Side-chain edits to an antibody Fv directed at a PqqD family protein

The site on this PqqD family protein from Paracoccaceae posed a mixed chemical problem. Its strands and neighbouring helices presented aliphatic and aromatic side chains to be covered, alongside backbone and side-chain polar groups that would need hydrogen-bond partners if buried. All structures and outcomes here came from computational prediction, and none from an assay.

Target sequence: MSYVVSPDCVACDVDGGLAILNLKTNLYFGLDEVGAEVWGLLKEPTSVPELAQSIASNFEVSQAECENDISRLLDEMAQNGLVVRA

Starting Fv: VH: EVQLVESGAEVKKPGASVKVSCKASGYTFLDADIHWVRQAPGQRLEWMGWISPLIDVAKYSQKFQDRVTITRDTSASTAYMELSSLRSEDTAIYYCARDEIPFNGLGPYSGGTRIDYWGQGTLVTVSS VL: QSALTQPASVSGSPGQSITISCTGTSSDIGSYDSVSWFQQHPGKAPKLMLYDVSKRPSGVSSRFSGSKSGNTASLTISGLQAEDEADYYCSSPSDDELNVFGGGTKLTVL

The two are predicted to dock like this:
Amino acid sequence: MSYVVSPDCVACDVDGGLAILNLKTNLYFGLDEVGAEVWGLLKEPTSVPELAQSIASNFEVSQAECENDISRLLDEMAQNGLVVRA
Amino acid sequence: EVQLVESGAEVKKPGASVKVSCKASGYTFLDADIHWVRQAPGQRLEWMGWISPLIDVAKYSQKFQDRVTITRDTSASTAYMELSSLRSEDTAIYYCARDEIPFNGLGPYSGGTRIDYWGQGTLVTVSS
Amino acid sequence: QSALTQPASVSGSPGQSITISCTGTSSDIGSYDSVSWFQQHPGKAPKLMLYDVSKRPSGVSSRFSGSKSGNTASLTISGLQAEDEADYYCSSPSDDELNVFGGGTKLTVL
């Protein structure tokens, strides 16, 4: 299962993270530093294991913990229209 | 106190362009969006467009998209609306209005629905 | 579509309650819970009275209340007062536009 950022969203760097605007809903969504890295990787279709591999190597966390956290983040992002299945 | 101060009244000929400024004070400029709304004499409010100063993205009404450009200057805390190819029916009061969108953490925030402070309006008169 | 439908005028006596309707479609009011209402006195900029259907900004009297059912939003003003005489506009996002205003309703207080 791969995800990609929604074409309806635009993003801007902010201190310590990312601000995302969903142009369809006109809702803003904030992401922290880890979430901003996930968003960047999802500019191309990417799976949870692939995301976790990149994030675990960059942020000094275990692979298993990273996959769980990323899955929860993607569920929230999908619920807010920020990502779609690729 | 939140204030939006617009530039002064303008008189234009058909075919010209007008650029109205909207200087914001009393809040952090990047923490709210700006709408532009016009009202011809005796007529209803008409939404023209909007800008997110933070992300620097604008959206326009389908009616105006070929003639309107909305921009901002963050160092001046100012939004601008430029309407080109003016016609007599463009004679109206042009308002800027703030859309309160607080950034105070992670998660979804509402936007585009809470237009709480308005500028004083800029009368643009288009006559031959 | 370019405007939400409002009655051209409504009237009431001091102390009465009145309701102003705002009717759209499933592509605006029907799909979005972001209806706003604005009061405009002659020569003045609009003032936000309600947002998100029924929420009042600080400083707006509790005499103003709002609701929505299907494609129709309603503004109710109870205990009508002379200063309530003004034009009232609703607005909503739509699938096509970030914001669409209604045609406006002139409220006369007799």

Numbering is sequential along each chain and follows no antibody scheme. Binder residues are marked VH or VL, and unmarked residues belong to the target. The starting interface centred on target Tyr28, which formed hydrogen bonds with VH Asp33 and VH Ser52 and paired its backbone with that of VH Tyr109. Each candidate was made from, and compared with, the best design so far, termed the incumbent.

(1) VL L98F ranked about level with the starting design, which remained the incumbent. Both leucine and phenylalanine at this CDR-L3 position rested against Asn26. The larger ring found no additional partner, which may explain why it added nothing.

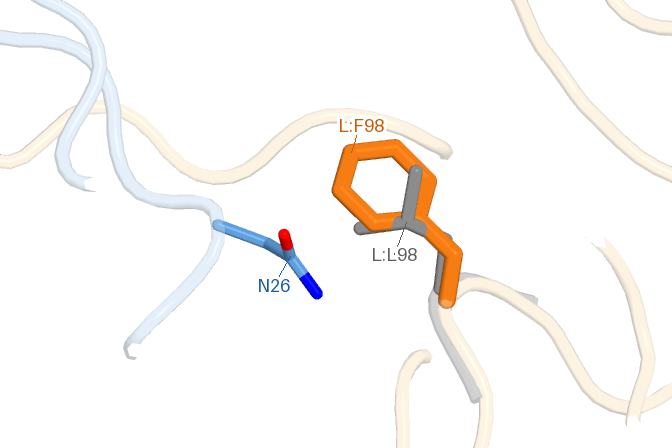
VL L98F beside target Asn26, with the old binder laid onto the new pose; in the close-ups, the old side chain is gray, the new one orange and target residues blue. Throughout, dashed lines are the polar contacts of just the one model drawn; the discussion ignores those that don't recur across predictions.

(2) VH D33I ranked worse and was dropped. The CDR-H1 aspartate had lain against Tyr28 and formed a hydrogen bond with it, which an isoleucine side chain cannot do. Loss of that bond was a plausible cause, but the candidate could not be placed reliably on the target, so its contacts were unknown.

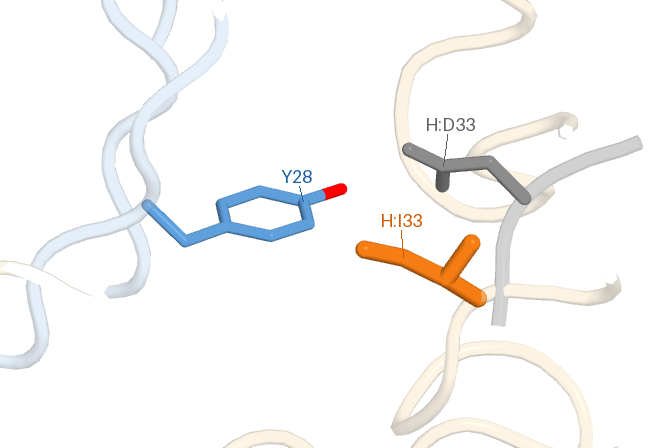
VH D33I with target Tyr28.

(3) With VH L54Y, computed binding went down, and the leucine was kept. This CDR-H2 residue had only grazed Cys12, Val14 and Ala19. A longer, more rigid tyrosine may have been difficult to accommodate there, although the predicted complex was too uncertain to show this.

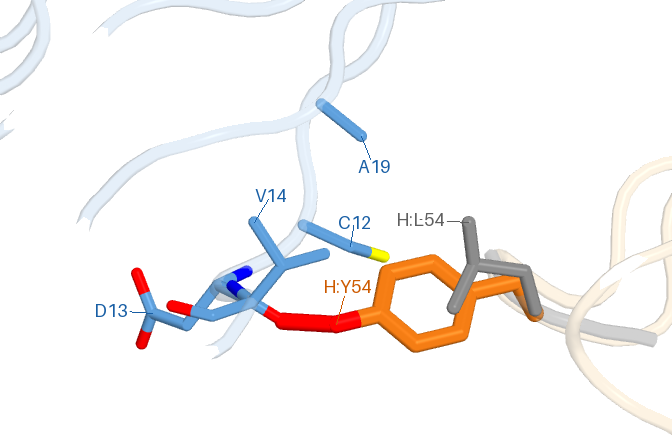
VH L54Y near target Cys12, Asp13, Val14 and Ala19.

(4) VH I55F scored above the incumbent and replaced it. In CDR-H2, isoleucine had contacted Val10, Leu21 and Tyr28; phenylalanine retained these and also reached Ala11, Cys12, Ala19 and Ile20. Elsewhere, VH Lys59 gained a hydrogen bond to Asn26, VH Val57 met Leu23, and VH Leu106 met Glu76. A flat ring appeared to fit this largely nonpolar strand surface better than the branched isoleucine, though the surrounding adjustments may also have contributed.

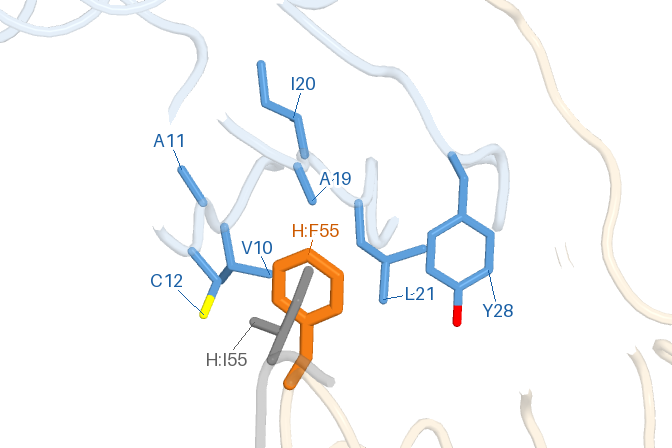
VH I55F among target Val10, Ala11, Cys12, Ala19, Ile20, Leu21 and Tyr28.

(5) VH F103I came out ahead in the prediction and was carried forward. The CDR-H3 phenylalanine had touched Ala19, Tyr28, Phe29 and Gly30, whereas isoleucine touched only Tyr28. The contacts therefore did not explain the gain. Possibly a smaller side chain that was still hydrophobic let the loop settle more easily.

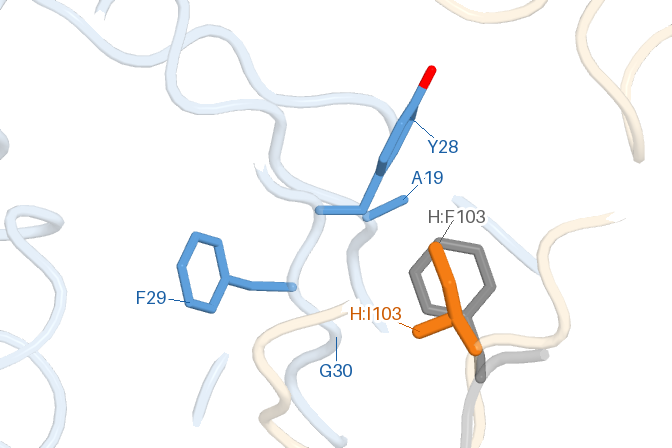
VH F103I with target Ala19, Tyr28, Phe29 and Gly30.

(6) VH G111P and VL S31G, made together, ranked better, and both entered the incumbent. VH Gly111 in CDR-H3 had by then no persistent target contact, while proline lay against Asn26 and Tyr28; VH Asp33 also regained close contact with Tyr28. VL position 31, in CDR-L1, had no stable contact before or after. Proline may have supplied nonpolar surface and stiffened the loop, but neither edit was tested alone, so neither could be credited.

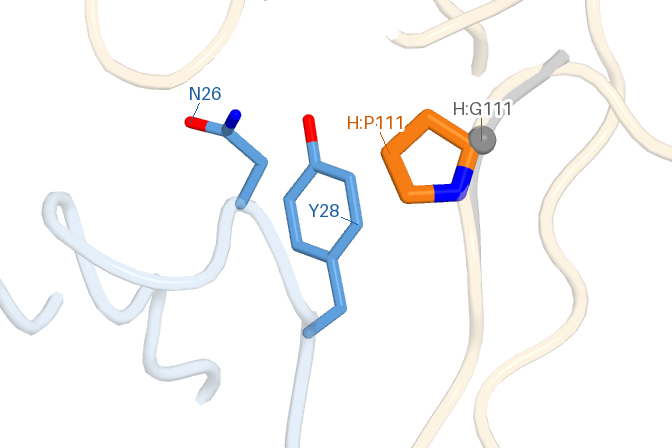
VH G111P beside target Asn26 and Tyr28.

(7) VH P108T scored below the incumbent and was discarded. The CDR-H3 proline had covered Leu27 and Phe29, of which threonine kept only Phe29. Backbone hydrogen bonds from VH Gly105 and VH Leu106 to Gly30 gave way to one from VH Gly107. VH Ile103 also left Tyr28, while VH Leu106 reached Leu31 and Asp32. These shifts suggested that proline helped set the loop's alignment along the target strand.

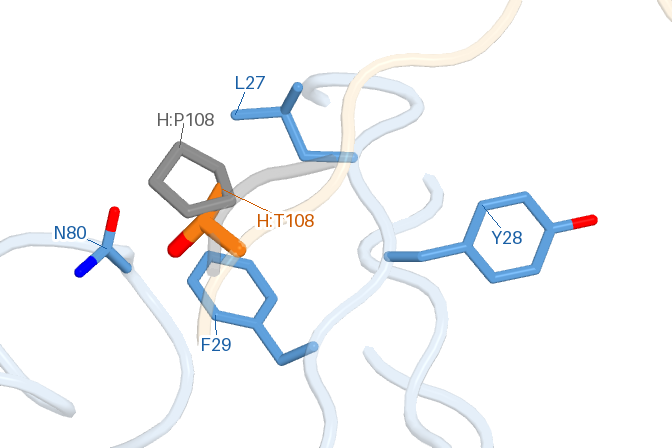
VH P108T with target Leu27, Tyr28, Phe29 and Asn80.

(8) VH L106I came out behind in the prediction, so leucine stayed. Both residues made the backbone hydrogen bond from CDR-H3 to Gly30, but the side-chain contact moved from Glu76 to Leu31. Because the two are isomers, shape was the likelier cause: branching next to the backbone may have suited this part of the loop less well.

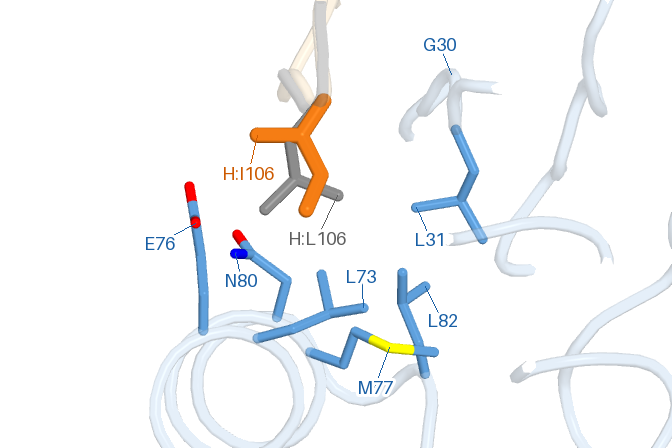
VH L106I amid target Gly30, Leu31, Leu73, Glu76, Met77, Asn80 and Leu82.

(9) VH S52W lowered computed binding and was not retained. Tryptophan at this CDR-H2 position pressed against Leu21 and Tyr28 but lacked the serine's hydrogen bond to Tyr28. VH Asp33 and VH Pro111 lost their packing against Tyr28, and VH Gly105 its bond to Gly30, although VH Leu106 gained Phe29 and Leu31. The bulky indole probably disturbed the arrangement around Tyr28 as well as removing a polar partner.

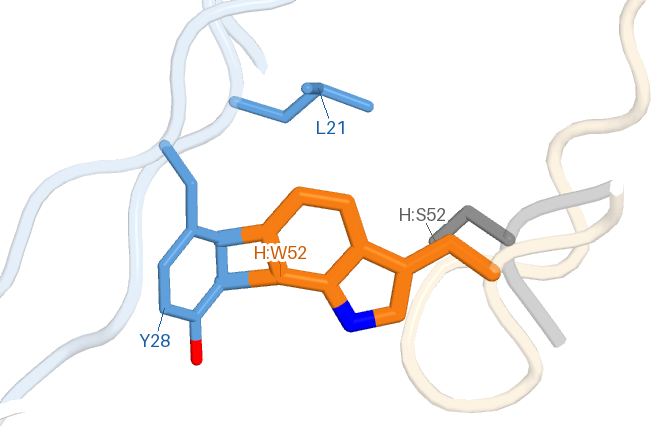
VH S52W beside target Leu21 and Tyr28.

(10) VH Y109M ranked worse, leaving the incumbent in place. Methionine preserved both the backbone hydrogen bond and the side-chain contact that this CDR-H3 residue made with Tyr28, and it added Phe29. The contacts did not account for the decline, though a rigid aromatic ring may have supported the loop better than a flexible chain.

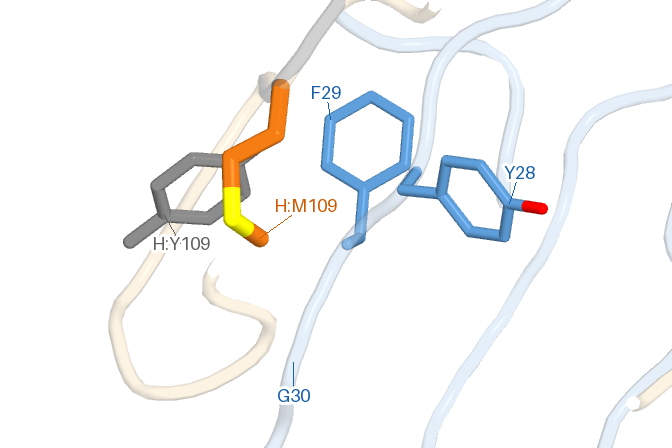
VH Y109M with target Tyr28, Phe29 and Gly30.

(11) VH W50F left computed binding essentially unchanged, and tryptophan was kept. In the incumbent, this CDR-H2 residue sat against Tyr28, which the smaller phenylalanine only brushed. That contact seemed to contribute little, at least while the position remained aromatic.

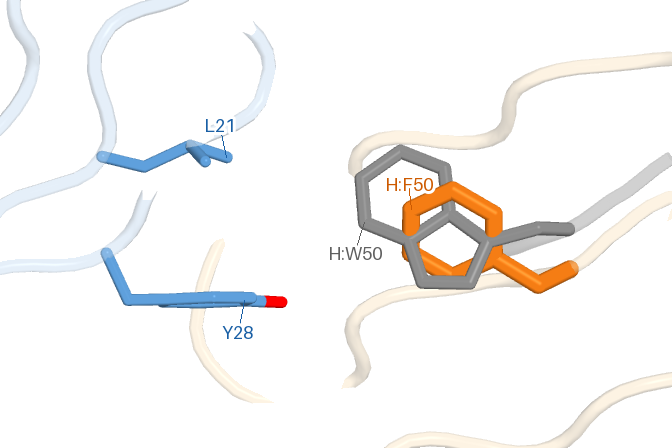
VH W50F near target Leu21 and Tyr28.

(12) VH S52Y scored below the incumbent and was set aside. Tyrosine contacted Leu21 and Tyr28 and formed a hydrogen bond to the Asn26 backbone, but the bond to Tyr28 disappeared and VL Leu98 parted from Asn26. Together with candidate 9, this suggested that a small partner for Tyr28 was worth more here than extra aromatic surface. Neither candidate separated the cost of bulk from that of the lost bond.

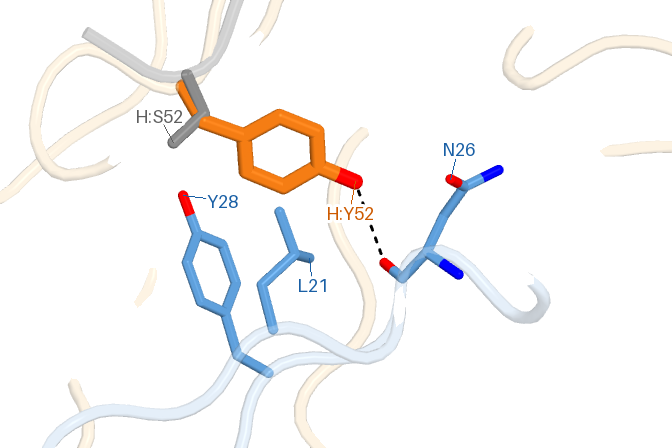
VH S52Y with target Leu21, Asn26 and Tyr28.

(13) VH F55G ranked on a par with the incumbent, which kept its phenylalanine. The ring's broad contact shrank to a marginal approach to Val10, and VH Val57 lost Leu21. However, VH Leu54 moved onto Ala19 and Ile20, and VH Trp50 reached Asn26. Glycine's flexibility may have let its neighbour cover part of the vacated surface. The gain in candidate 4 thus could not be ascribed simply to a larger side chain.

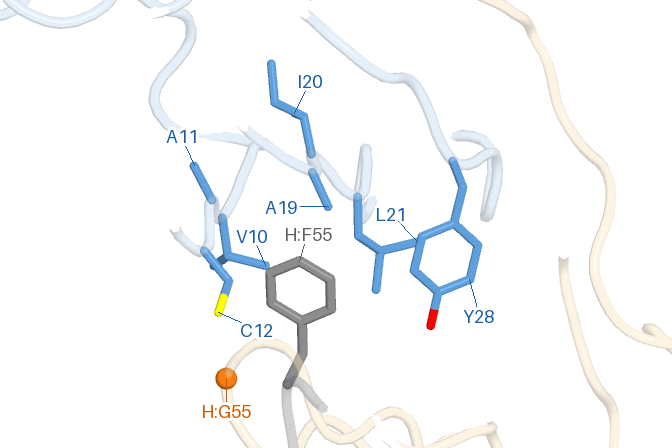
VH F55G among target Val10, Ala11, Cys12, Ala19, Ile20, Leu21 and Tyr28.

(14) After VH I103T, computed binding fell, and isoleucine was retained. Isoleucine had leaned on Tyr28, whereas threonine made no lasting target contact. Both branch next to the backbone, so threonine's smaller size or its polarity was probably responsible. Read with candidate 5, the result pointed to a medium-sized aliphatic residue at this CDR-H3 position.

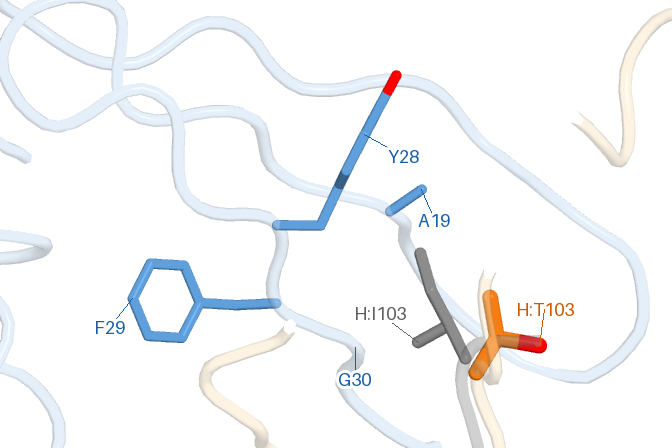
VH I103T with target Ala19, Tyr28, Phe29 and Gly30.

(15) VH G107T ranked better and became the incumbent. Glycine at this CDR-H3 position had skimmed Phe29, and threonine only skimmed Tyr28 and Phe29, so direct contact explained little. VH Leu106 gained Phe29 and Leu31 while losing its backbone bond to Gly30. VH Trp50 replaced VH Val57 against Leu21, and VH Pro111 left Asn26. Threonine may have acted indirectly, by restricting the loop to a favorable shape.

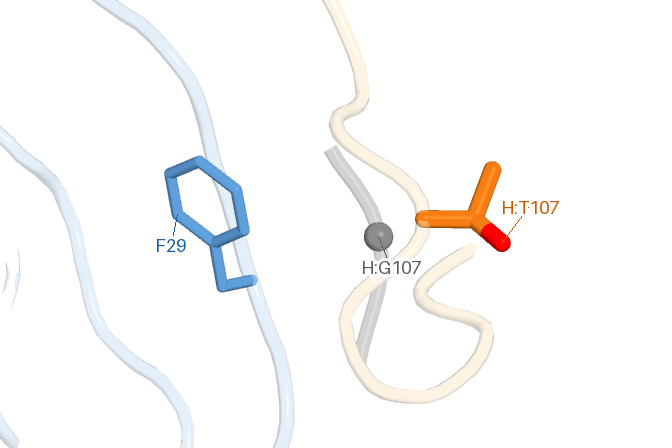
VH G107T beside target Phe29.

Candidate 15 was the best design overall and ranked far better than the start, with a confidently predicted interface. It carried VH I55F, F103I, G107T and G111P, together with VL S31G.

Final Fv: VH: EVQLVESGAEVKKPGASVKVSCKASGYTFLDADIHWVRQAPGQRLEWMGWISPLFDVAKYSQKFQDRVTITRDTSASTAYMELSSLRSEDTAIYYCARDEIPINGLTPYSPGTRIDYWGQGTLVTVSS VL: QSALTQPASVSGSPGQSITISCTGTSSDIGGYDSVSWFQQHPGKAPKLMLYDVSKRPSGVSSRFSGSKSGNTASLTISGLQAEDEADYYCSSPSDDELNVFGGGTKLTVL

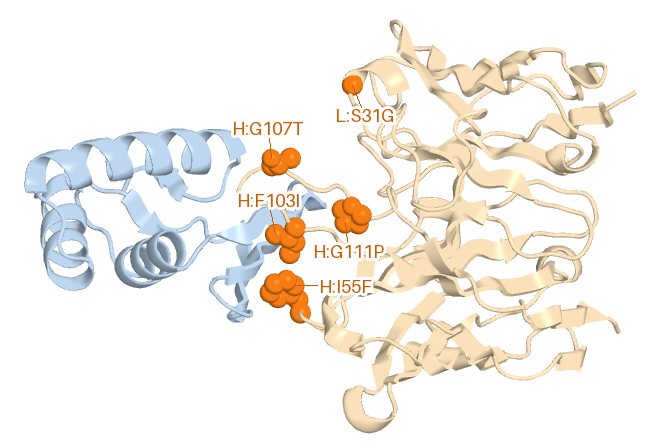
The whole final complex, with the target pale blue, the binder pale orange and side chains that differ from the start shown as orange spheres.

The predictions favored a binder that surrounded target Tyr28 with both polar and nonpolar partners. VH Asp33 and VH Ser52 supplied small hydrogen-bonding side chains, while VH Ile101, VH Tyr109 and VH Pro111 lay against it. Along the same strand, CDR-H3 made backbone hydrogen bonds from VH Tyr109 to Tyr28 and from VH Gly105 to Gly30. Among the residues tried in that VH loop, the preferred ones were isoleucine at 103, leucine at 106, threonine at 107, proline at 108 and tyrosine at 109. Loop shape probably mattered, since neither VH Ile103 nor VH Thr107 was a firm contact in the final complex. VH Pro111 was supported only jointly with VL Gly31.

On the nonpolar surface around Val10, Ala19 and Leu21, the predictions favored phenylalanine over isoleucine at VH 55, although glycine did about as well as phenylalanine. VH 50 and VL 98 each tolerated phenylalanine without benefit, and VH Lys59, never edited, formed hydrogen bonds to Asn26 and the Leu23 backbone. The edits expected to hurt were those that replaced the small polar partners of Tyr28 with hydrophobic or bulky residues, put tyrosine at VH 54 or threonine at VH 103, introduced isoleucine at VH 106, or removed the ring at VH 108 or VH 109. Added contact alone was a poor guide to predicted binding.